Nanobody mutations against a phosphoribosyl-ATP pyrophosphohydrolase

Covering a charged protein surface strips water from its ionized groups, and a binder has to repay that cost. This site on the phosphoribosyl-ATP pyrophosphohydrolase of Actinomadura soli posed that problem across a largely helical face and an adjoining loop, where charged side chains lay among nonpolar ones. All structures and binding effects here were computed rather than measured, and may be mistaken.

Target sequence: MDDETPPAGMFDEALALVRDFHAAKQLLISDCPAVPESKREVERLAGDIEQEAAEVAEAIRLGDIEKSAREICDLLYITFGAAISLGLPLDRLFARVHESNMTKESVAPVEGVSQKPHKGRRFREPVLADILAPSQRP

Starting nanobody (VHH) sequence: QVQLQESGGGLVQAGGSLRLSCAGSGRTDIIVSMAWFRQAPGKEREFVSSILWRSGITVYRDSVKGRFTIARDNAANAVYLQMNSLKPEDTAVYYCAARGGGGSTIYWGQGTQVTVSS

The predicted pose of the binder on its target:
Amino acid sequence: MDDETPPAGMFDEALALVRDFHAAKQLLISDCPAVPESKREVERLAGDIEQEAAEVAEAIRLGDIEKSAREICDLLYITFGAAISLGLPLDRLFARVHESNMTKESVAPVEGVSQKPHKGRRFREPVLADILAPSQRP
Amino acid sequence: QVQLQESGGGLVQAGGSLRLSCAGSGRTDIIVSMAWFRQAPGKEREFVSSILWRSGITVYRDSVKGRFTIARDNAANAVYLQMNSLKPEDTAVYYCAARGGGGSTIYWGQGTQVTVSS
């Protein structure tokens, strides 16, 4: 019985916009979590992300704030697109990843440089499997 | 949860205009965007246009861009599709859709027939 309204998602407008872009441009949309059977579709999805991530990194290294802003938005856009193509409920998955990240331990800056938090003794991996499979009750 | 009712369909000559309306009721507080889709006999349902509820950003299918205009009335929980320069290939049942919270949830109306004669 699916009589409950889903809660508002943190990416609702962004996902709606990118989903409609996929519909308008006849790009892949999936209704449930699945990797495409087409090898070409898989390589396109993966390749688009790799290319854009490299462009973001390059813009940051060059110190170009305007290009960095543009490339970061492009990366967000295509990763939202990948989630739509893979049928991922990204809002719920992201919340679980956040909960996991908050179990990492802080690392003090070194000479003014931020340090990536690390997985300490209390670190817990994100639990995603229940979100990726349909509810089995009832 | 969200109930949608389309109106404004009908028969019109090529080159003419129609304005479709869609009124929402029920849990309208969850609406993220509203959209129009259409389905011609023997074809898959296809996206026509959408509008984000808060920001008003619009998306159009290429074949209708410049001829169709989507608009919203947040207070009335309504969306409209102004269809100008209609062509016989625009003939279809037009469906209103609303996207709710929780990702890809879509609520559909019952559809309204648009027939464009040459």
């Amino acid at each position: 019985m699916d009589d409950e309204t889903p809660p508002a998602g943190m990416f609702d407008e962004a996902l709606a916009l990118v989903r409609d872009f996929h519909a308008a441009k006849q790009l892949l949309i999936s209704d449930c979590p699945a990797v495409p059977e087409s090898k070409r579709e898989v390589e396109r999805l993966a390749g688009d992300i790799e290319q854009e991530a490299a462009e973001v990194a390059e813009a940051i290294r060059l110190g170009d704030i305007e290009k960095s802003a543009r490339e970061i938005c492009d990366l967000l856009y295509i990763t939202f697109g990948a989630a739509i193509s893979l049928g991922l409920p990204l809002d719920r998955l992201f919340a679980r990843v956040h909960e996991s990240n908050m179990t990492k331990e802080s690392v003090a800056p070194v000479e003014g440089v931020s340090q990536k938090p690390h997985k300490g003794r209390r670190f817990r991996e994100p639990v995603l499997a229940d979100i990726l499979a349909p509810s089995q009750r009832p | 949860q969200v109930q949608l009712q389309e109106s404004g369909g009908g028969l019109v000559q090529a080159g003419g205009s129609l304005r479709l309306s869609c009124a929402g009721s029920g849990r309208t507080d969850i609406i993220v965007s509203m959209a129009w889709f259409r389905q011609a006999p023997g074809k898959e349902r296809e996206f026509v246009s959408s509008i984000l509820w808060r920001s008003g950003i619009t998306v159009y299918r290429d074949s209708v861009k410049g001829r169709f205009t989507i608009a919203r009335d947040n207070a009335a929980n309504a969306v409209y599709l102004q269809m100008n320069s209609l062509k016989p290939e625009d003939t279809a049942v037009y469906y209103c859709a609303a996207r709710g919270g929780g990702g890809s949830t879509i609520y559909w109306g019952q559809g309204t027939q648009v027939t464009v004669s040459s």

Residues were numbered sequentially along each chain, without an antibody scheme. The starting nanobody used all three binding loops (CDRs) and part of its framework, mainly against the target helix spanning Asp12 to Lys25. Each design added one mutation to the incumbent, the best design so far, and was compared with it.

G102R replaced a CDR3 glycine whose backbone hydrogen-bonded to that of target Pro7. The mutation was predicted to be beneficial and was carried forward. Arg102 formed a salt bridge with target Asp91, made a backbone hydrogen bond with Asp12 and lay against Arg92 despite their like charges. These gains apparently outweighed the loss of the Pro7 bond and of contacts elsewhere, including a backbone hydrogen bond between binder Arg54 and target Glu13.

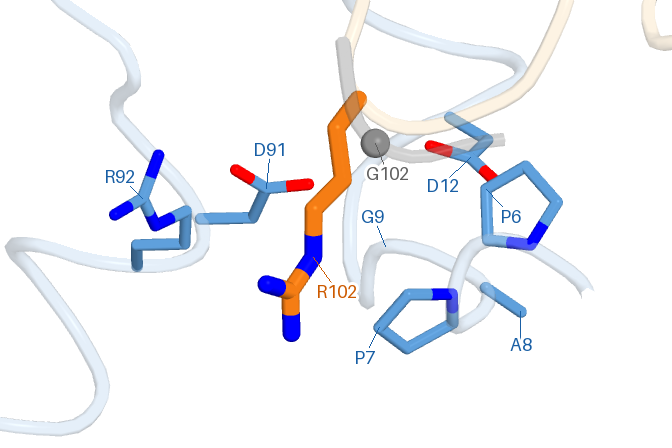
G102R, with the old residue in gray, the new one in orange and target residues including Pro7, Asp12, Asp91 and Arg92 in blue. The close-ups each come from a single predicted structure, whose polar contacts are dashed; the description keeps to bonds found in a majority of the models.

In CDR2, I57F put an aromatic ring where isoleucine had rested against target Leu17. Its predicted effect was neutral, and the incumbent stayed. Phe57 only grazed the leucine, so the extra bulk seemed to add no useful contact.

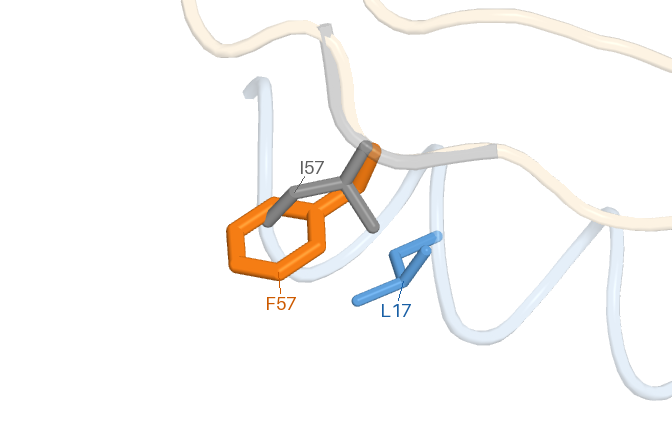
I57F beside target Leu17.

G103Q gave a side chain to a CDR3 glycine that had brushed target Arg19. This was predicted to be deleterious. Gln103 found no lasting partner, and neighboring Arg102 lost its backbone hydrogen bond with target Asp12, although binder Ser50 and Arg54 gained some packing. Glycine may have allowed a loop conformation that positioned Arg102 well.

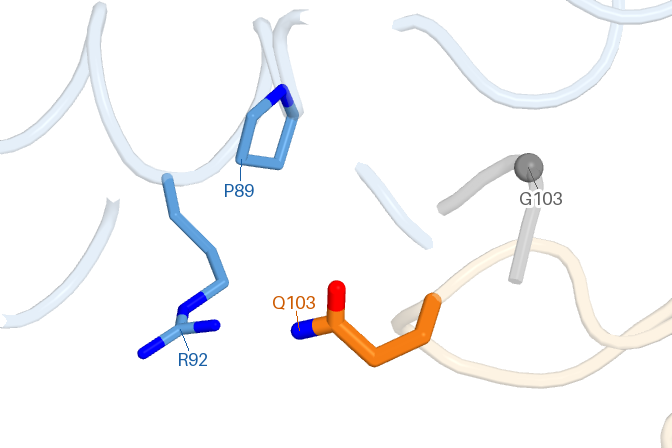
G103Q with target Pro89 and Arg92, the old binder laid onto the new pose.

R54F exchanged a charge for an aromatic ring in CDR2, where the incumbent's arginine made only slight contact with target Glu13. The mutation was predicted to be strongly deleterious. The nanobody could no longer be placed on the target with confidence. So slight a contact did not explain this, but Arg54 had formed a salt bridge with Glu13 in the starting design, and its charge may still have mattered.

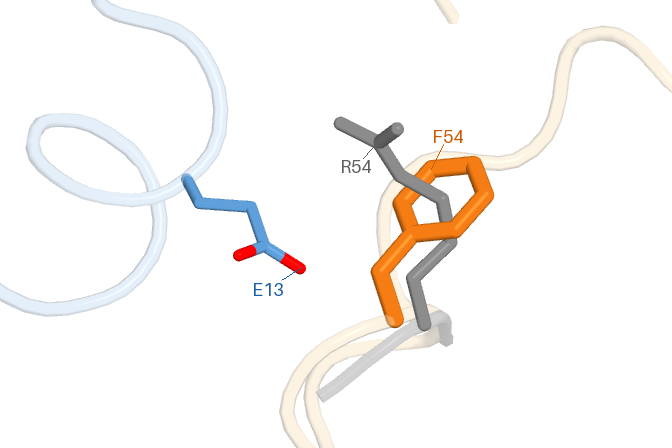
R54F with target Glu13.

S50N lengthened the CDR2 side chain that hydrogen-bonded to target Asp20. A strongly deleterious effect was predicted, and no reliable bound arrangement emerged. Asparagine can also donate hydrogen bonds, so the likelier difficulty was fitting its larger amide into the space of a hydroxyl.

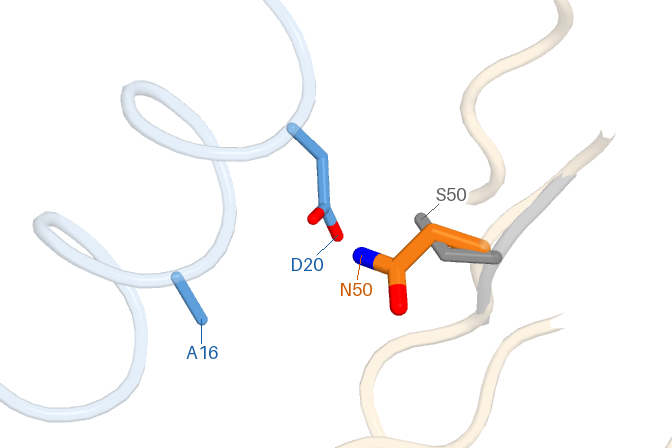
S50N laid onto the earlier design's pose, with target Ala16 and Asp20.

R102S shortened the CDR3 residue that contacted target Asp12, Asp91 and Arg92. It was predicted to be deleterious. Ser102 kept none of those contacts and merely skimmed target Arg19, which suggested that the position benefited from arginine's reach and charge.

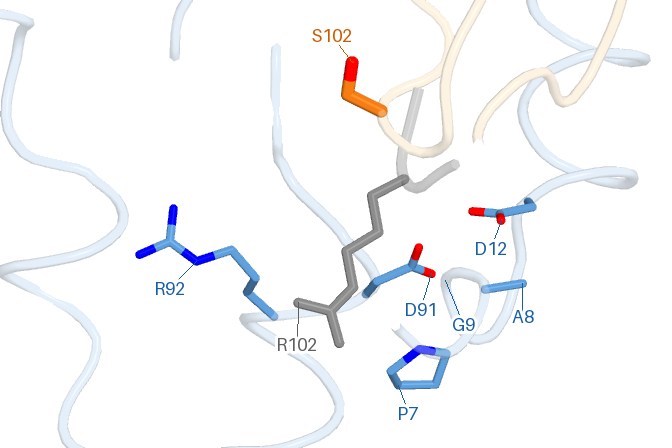
R102S with target residues including Pro7, Asp12, Asp91 and Arg92.

S55T added a methyl group to a CDR2 serine in marginal contact with target Glu13. The change was predicted to be beneficial, and this design became the incumbent. Thr55 had no persistent contact with the target, leaving the gain unexplained. One possibility was that its branched side chain restricted the loop's shape.

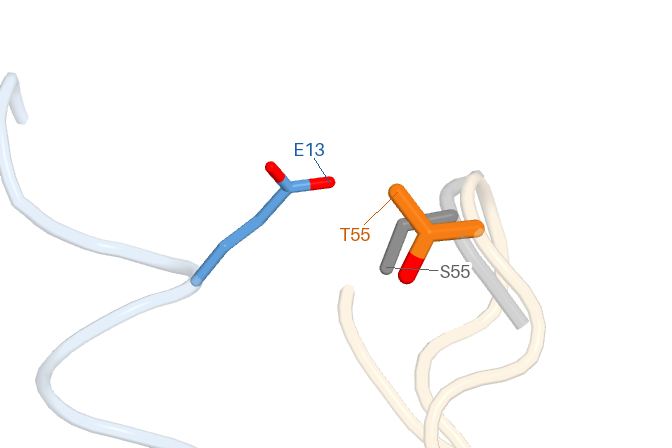
S55T with target Glu13.

S50G removed the CDR2 side chain that sat against target Asp20 and hydrogen-bonded to it. The removal was predicted to be deleterious. Gly50 hardly reached the aspartate, and the missing hydrogen bond was the probable cost. The penalty was milder than with asparagine, as though a gap were easier to tolerate than crowding.

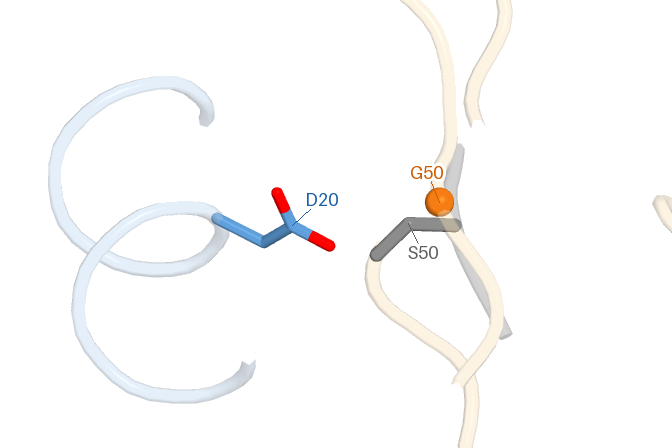
S50G beside target Asp20.

L52F enlarged a CDR2 leucine that lay across target Glu13 and Leu17. It was predicted to be strongly deleterious. Phe52 kept both neighbors and also reached Ala16 and Asp20, but binder Val32 and Arg102 lost contacts with target Asp12, and binder Arg99 no longer rested on target Arg19. The ring may have wedged the surfaces out of register, gaining local contact at the expense of the wider fit.

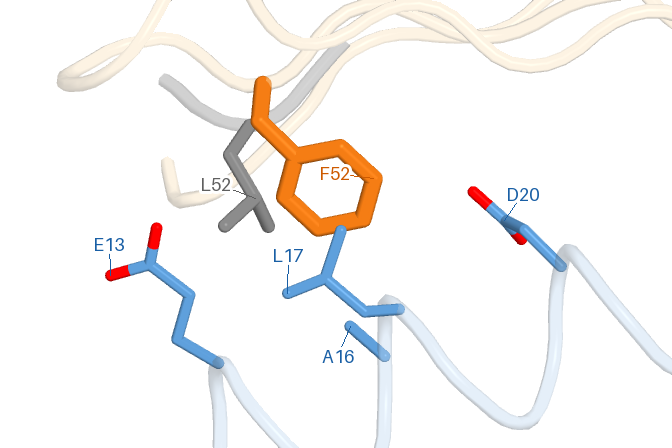
L52F among target Glu13, Ala16, Leu17 and Asp20.

S104R introduced a positive charge at a CDR3 position with no regular target partner. The prediction was neutral, and the mutation was not kept. Arg104 made glancing contact with target Arg137, while binder Arg99 lost its packing against target Arg19. With no salt bridge formed, the added charge apparently had little to offer.

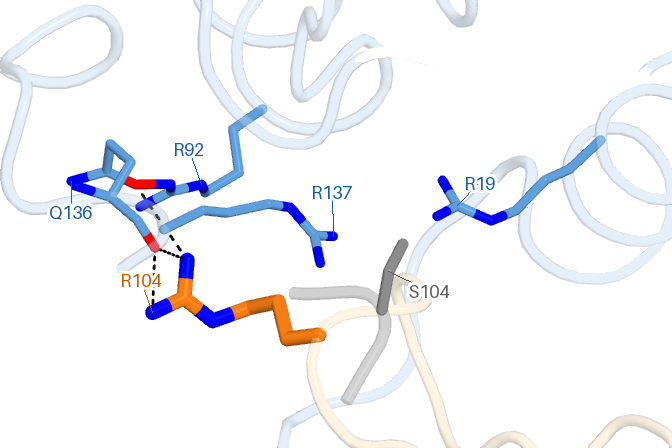
S104R with target Arg19, Arg92, Gln136 and Arg137.

In CDR1, I30Y replaced an isoleucine that only just reached target Thr5. This was predicted to be beneficial, and it joined G102R and S55T in the incumbent. Tyr30 settled against target Ala8 and Asp12 and hydrogen-bonded to the latter. Binder Arg102 also gained packing against target Asp91, while binder Arg99 lost it against target Arg19. Tyrosine probably suited this junction of loop and helix by offering both a ring to cover the surface and a hydroxyl for the carboxylate.

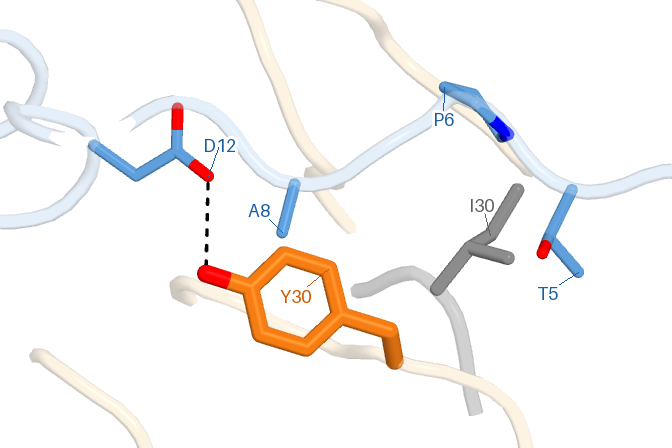
I30Y with target Thr5, Pro6, Ala8 and Asp12.

R102E reversed the charge of the CDR3 residue that now touched target Pro7, Asp12 and Arg92 and paired with Asp91. The reversal was predicted to be deleterious. Glu102 lay against target Leu15 and Pro89 and hydrogen-bonded to the Leu90 backbone, but its negative charge sat near Asp91. Binder Tyr30 gained contact with target Pro6 while losing its Ala8 packing and Asp12 hydrogen bond. Trading a salt bridge for repulsion probably outweighed the new contacts.

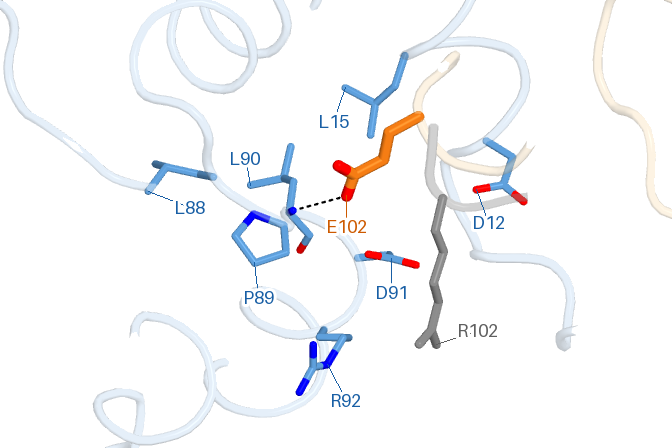
R102E with target residues including Leu15, Pro89, Leu90 and Asp91.

S50R placed a long, positive side chain where the CDR2 serine hydrogen-bonded to target Asp20. The predicted effect was strongly deleterious, with no dependable placement of the nanobody. Although the charges were complementary, there was probably too little room for arginine, and binder Arg99 already supplied a counterion for that aspartate.

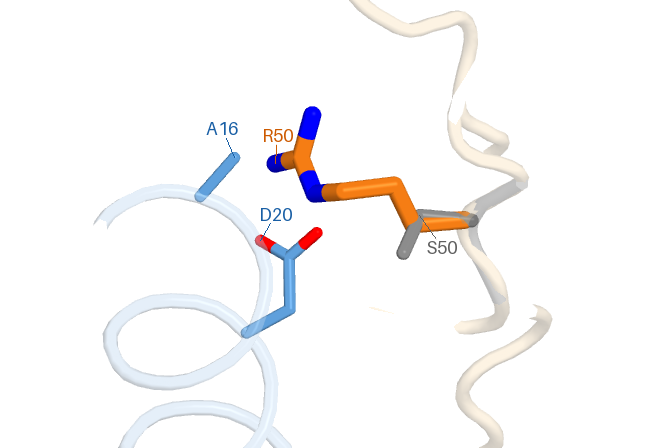
S50R laid onto the earlier design's pose, with target Ala16 and Asp20.

S50N was then made in the incumbent carrying Tyr30 and Thr55, where the serine still bonded to target Asp20. It was again predicted to be strongly deleterious, and the binding geometry was uncertain. The intervening mutations had apparently not made room for an amide.

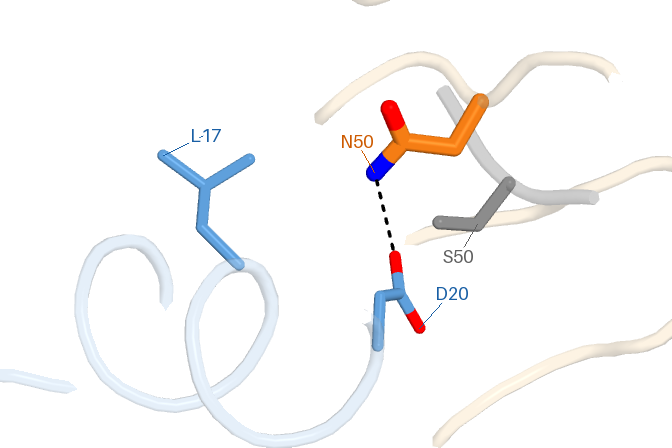
S50N with target Leu17 and Asp20.

R27P put a rigid proline into CDR1, replacing an arginine that had touched target Thr5 at the start but no longer held a stable contact. It was predicted to be neutral and was set aside. Pro27 also lacked a partner, and the loop seemed to tolerate the constraint.

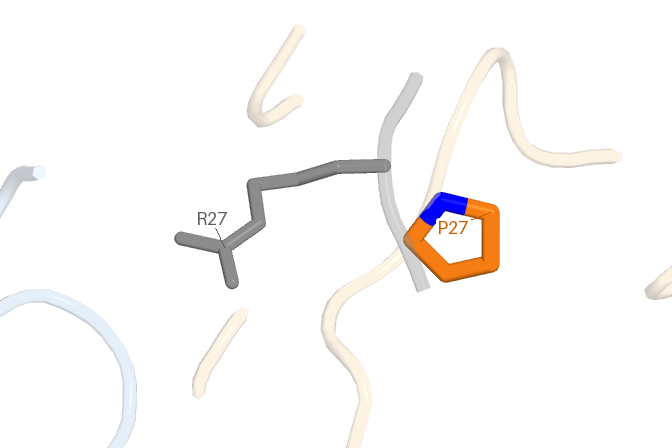
R27P, the old binder laid onto the new pose, with no target residue close enough to draw.

R27Y replaced the same unengaged arginine with tyrosine. This too was predicted to be neutral, leaving the incumbent unchanged. Tyr27 formed no sustained contact, and the similar showing of three very different residues suggested that the position contributed little.

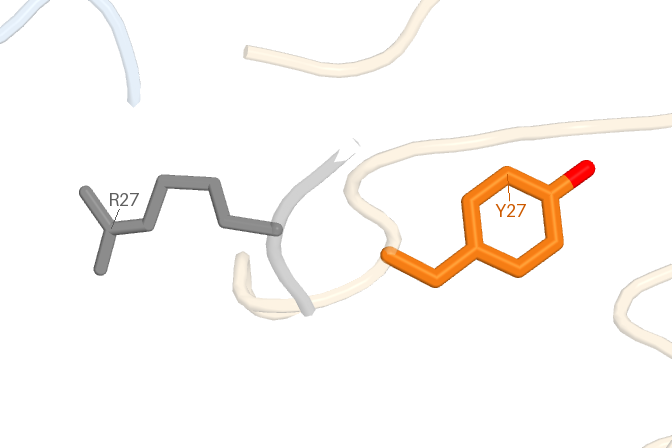
R27Y, the old binder laid onto the new pose, with no target residue near enough to show.

The best design overall combined I30Y, S55T and G102R. Together they were predicted to be strongly beneficial relative to the start, and the interface was modelled with confidence.

Final sequence: QVQLQESGGGLVQAGGSLRLSCAGSGRTDYIVSMAWFRQAPGKEREFVSSILWRTGITVYRDSVKGRFTIARDNAANAVYLQMNSLKPEDTAVYYCAARGGRGSTIYWGQGTQVTVSS

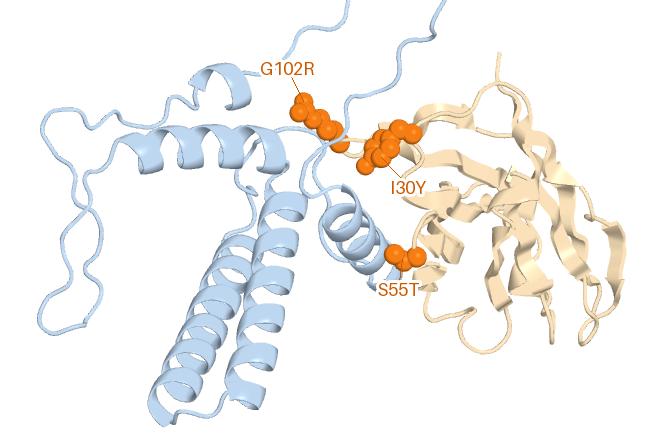
The final complex, with the target in pale blue, the binder in pale orange and the side chains from I30Y, S55T and G102R as orange spheres.

The predictions favored a binder that met the target's carboxylates with well-placed donors and positive charges. That meant tyrosine at binder position 30 for target Asp12, arginine at 54 for Glu13, a small hydroxyl at 50 for Asp20, and arginine at 102 for Asp91. Threonine was preferred to serine at 55 without a clear structural reason. Binder Arg99 and Asp62 formed salt bridges with target Asp20 and Lys25, respectively, but were never varied. Nonpolar cover for the helix came from binder Leu52 and Ile57, along with the untested Val32, Phe47 and Val59.

The predictions disfavored enlarging or removing the side chain of binder Ser50, putting phenylalanine at 52 or 54, giving up the arginine at 102, and replacing Gly103 with glutamine. The substitutions at 27, 57 and 104 brought no predicted gain. Larger side chains were favored where they reached an acidic partner and apparently had room, while the close fit along the helix was best left undisturbed.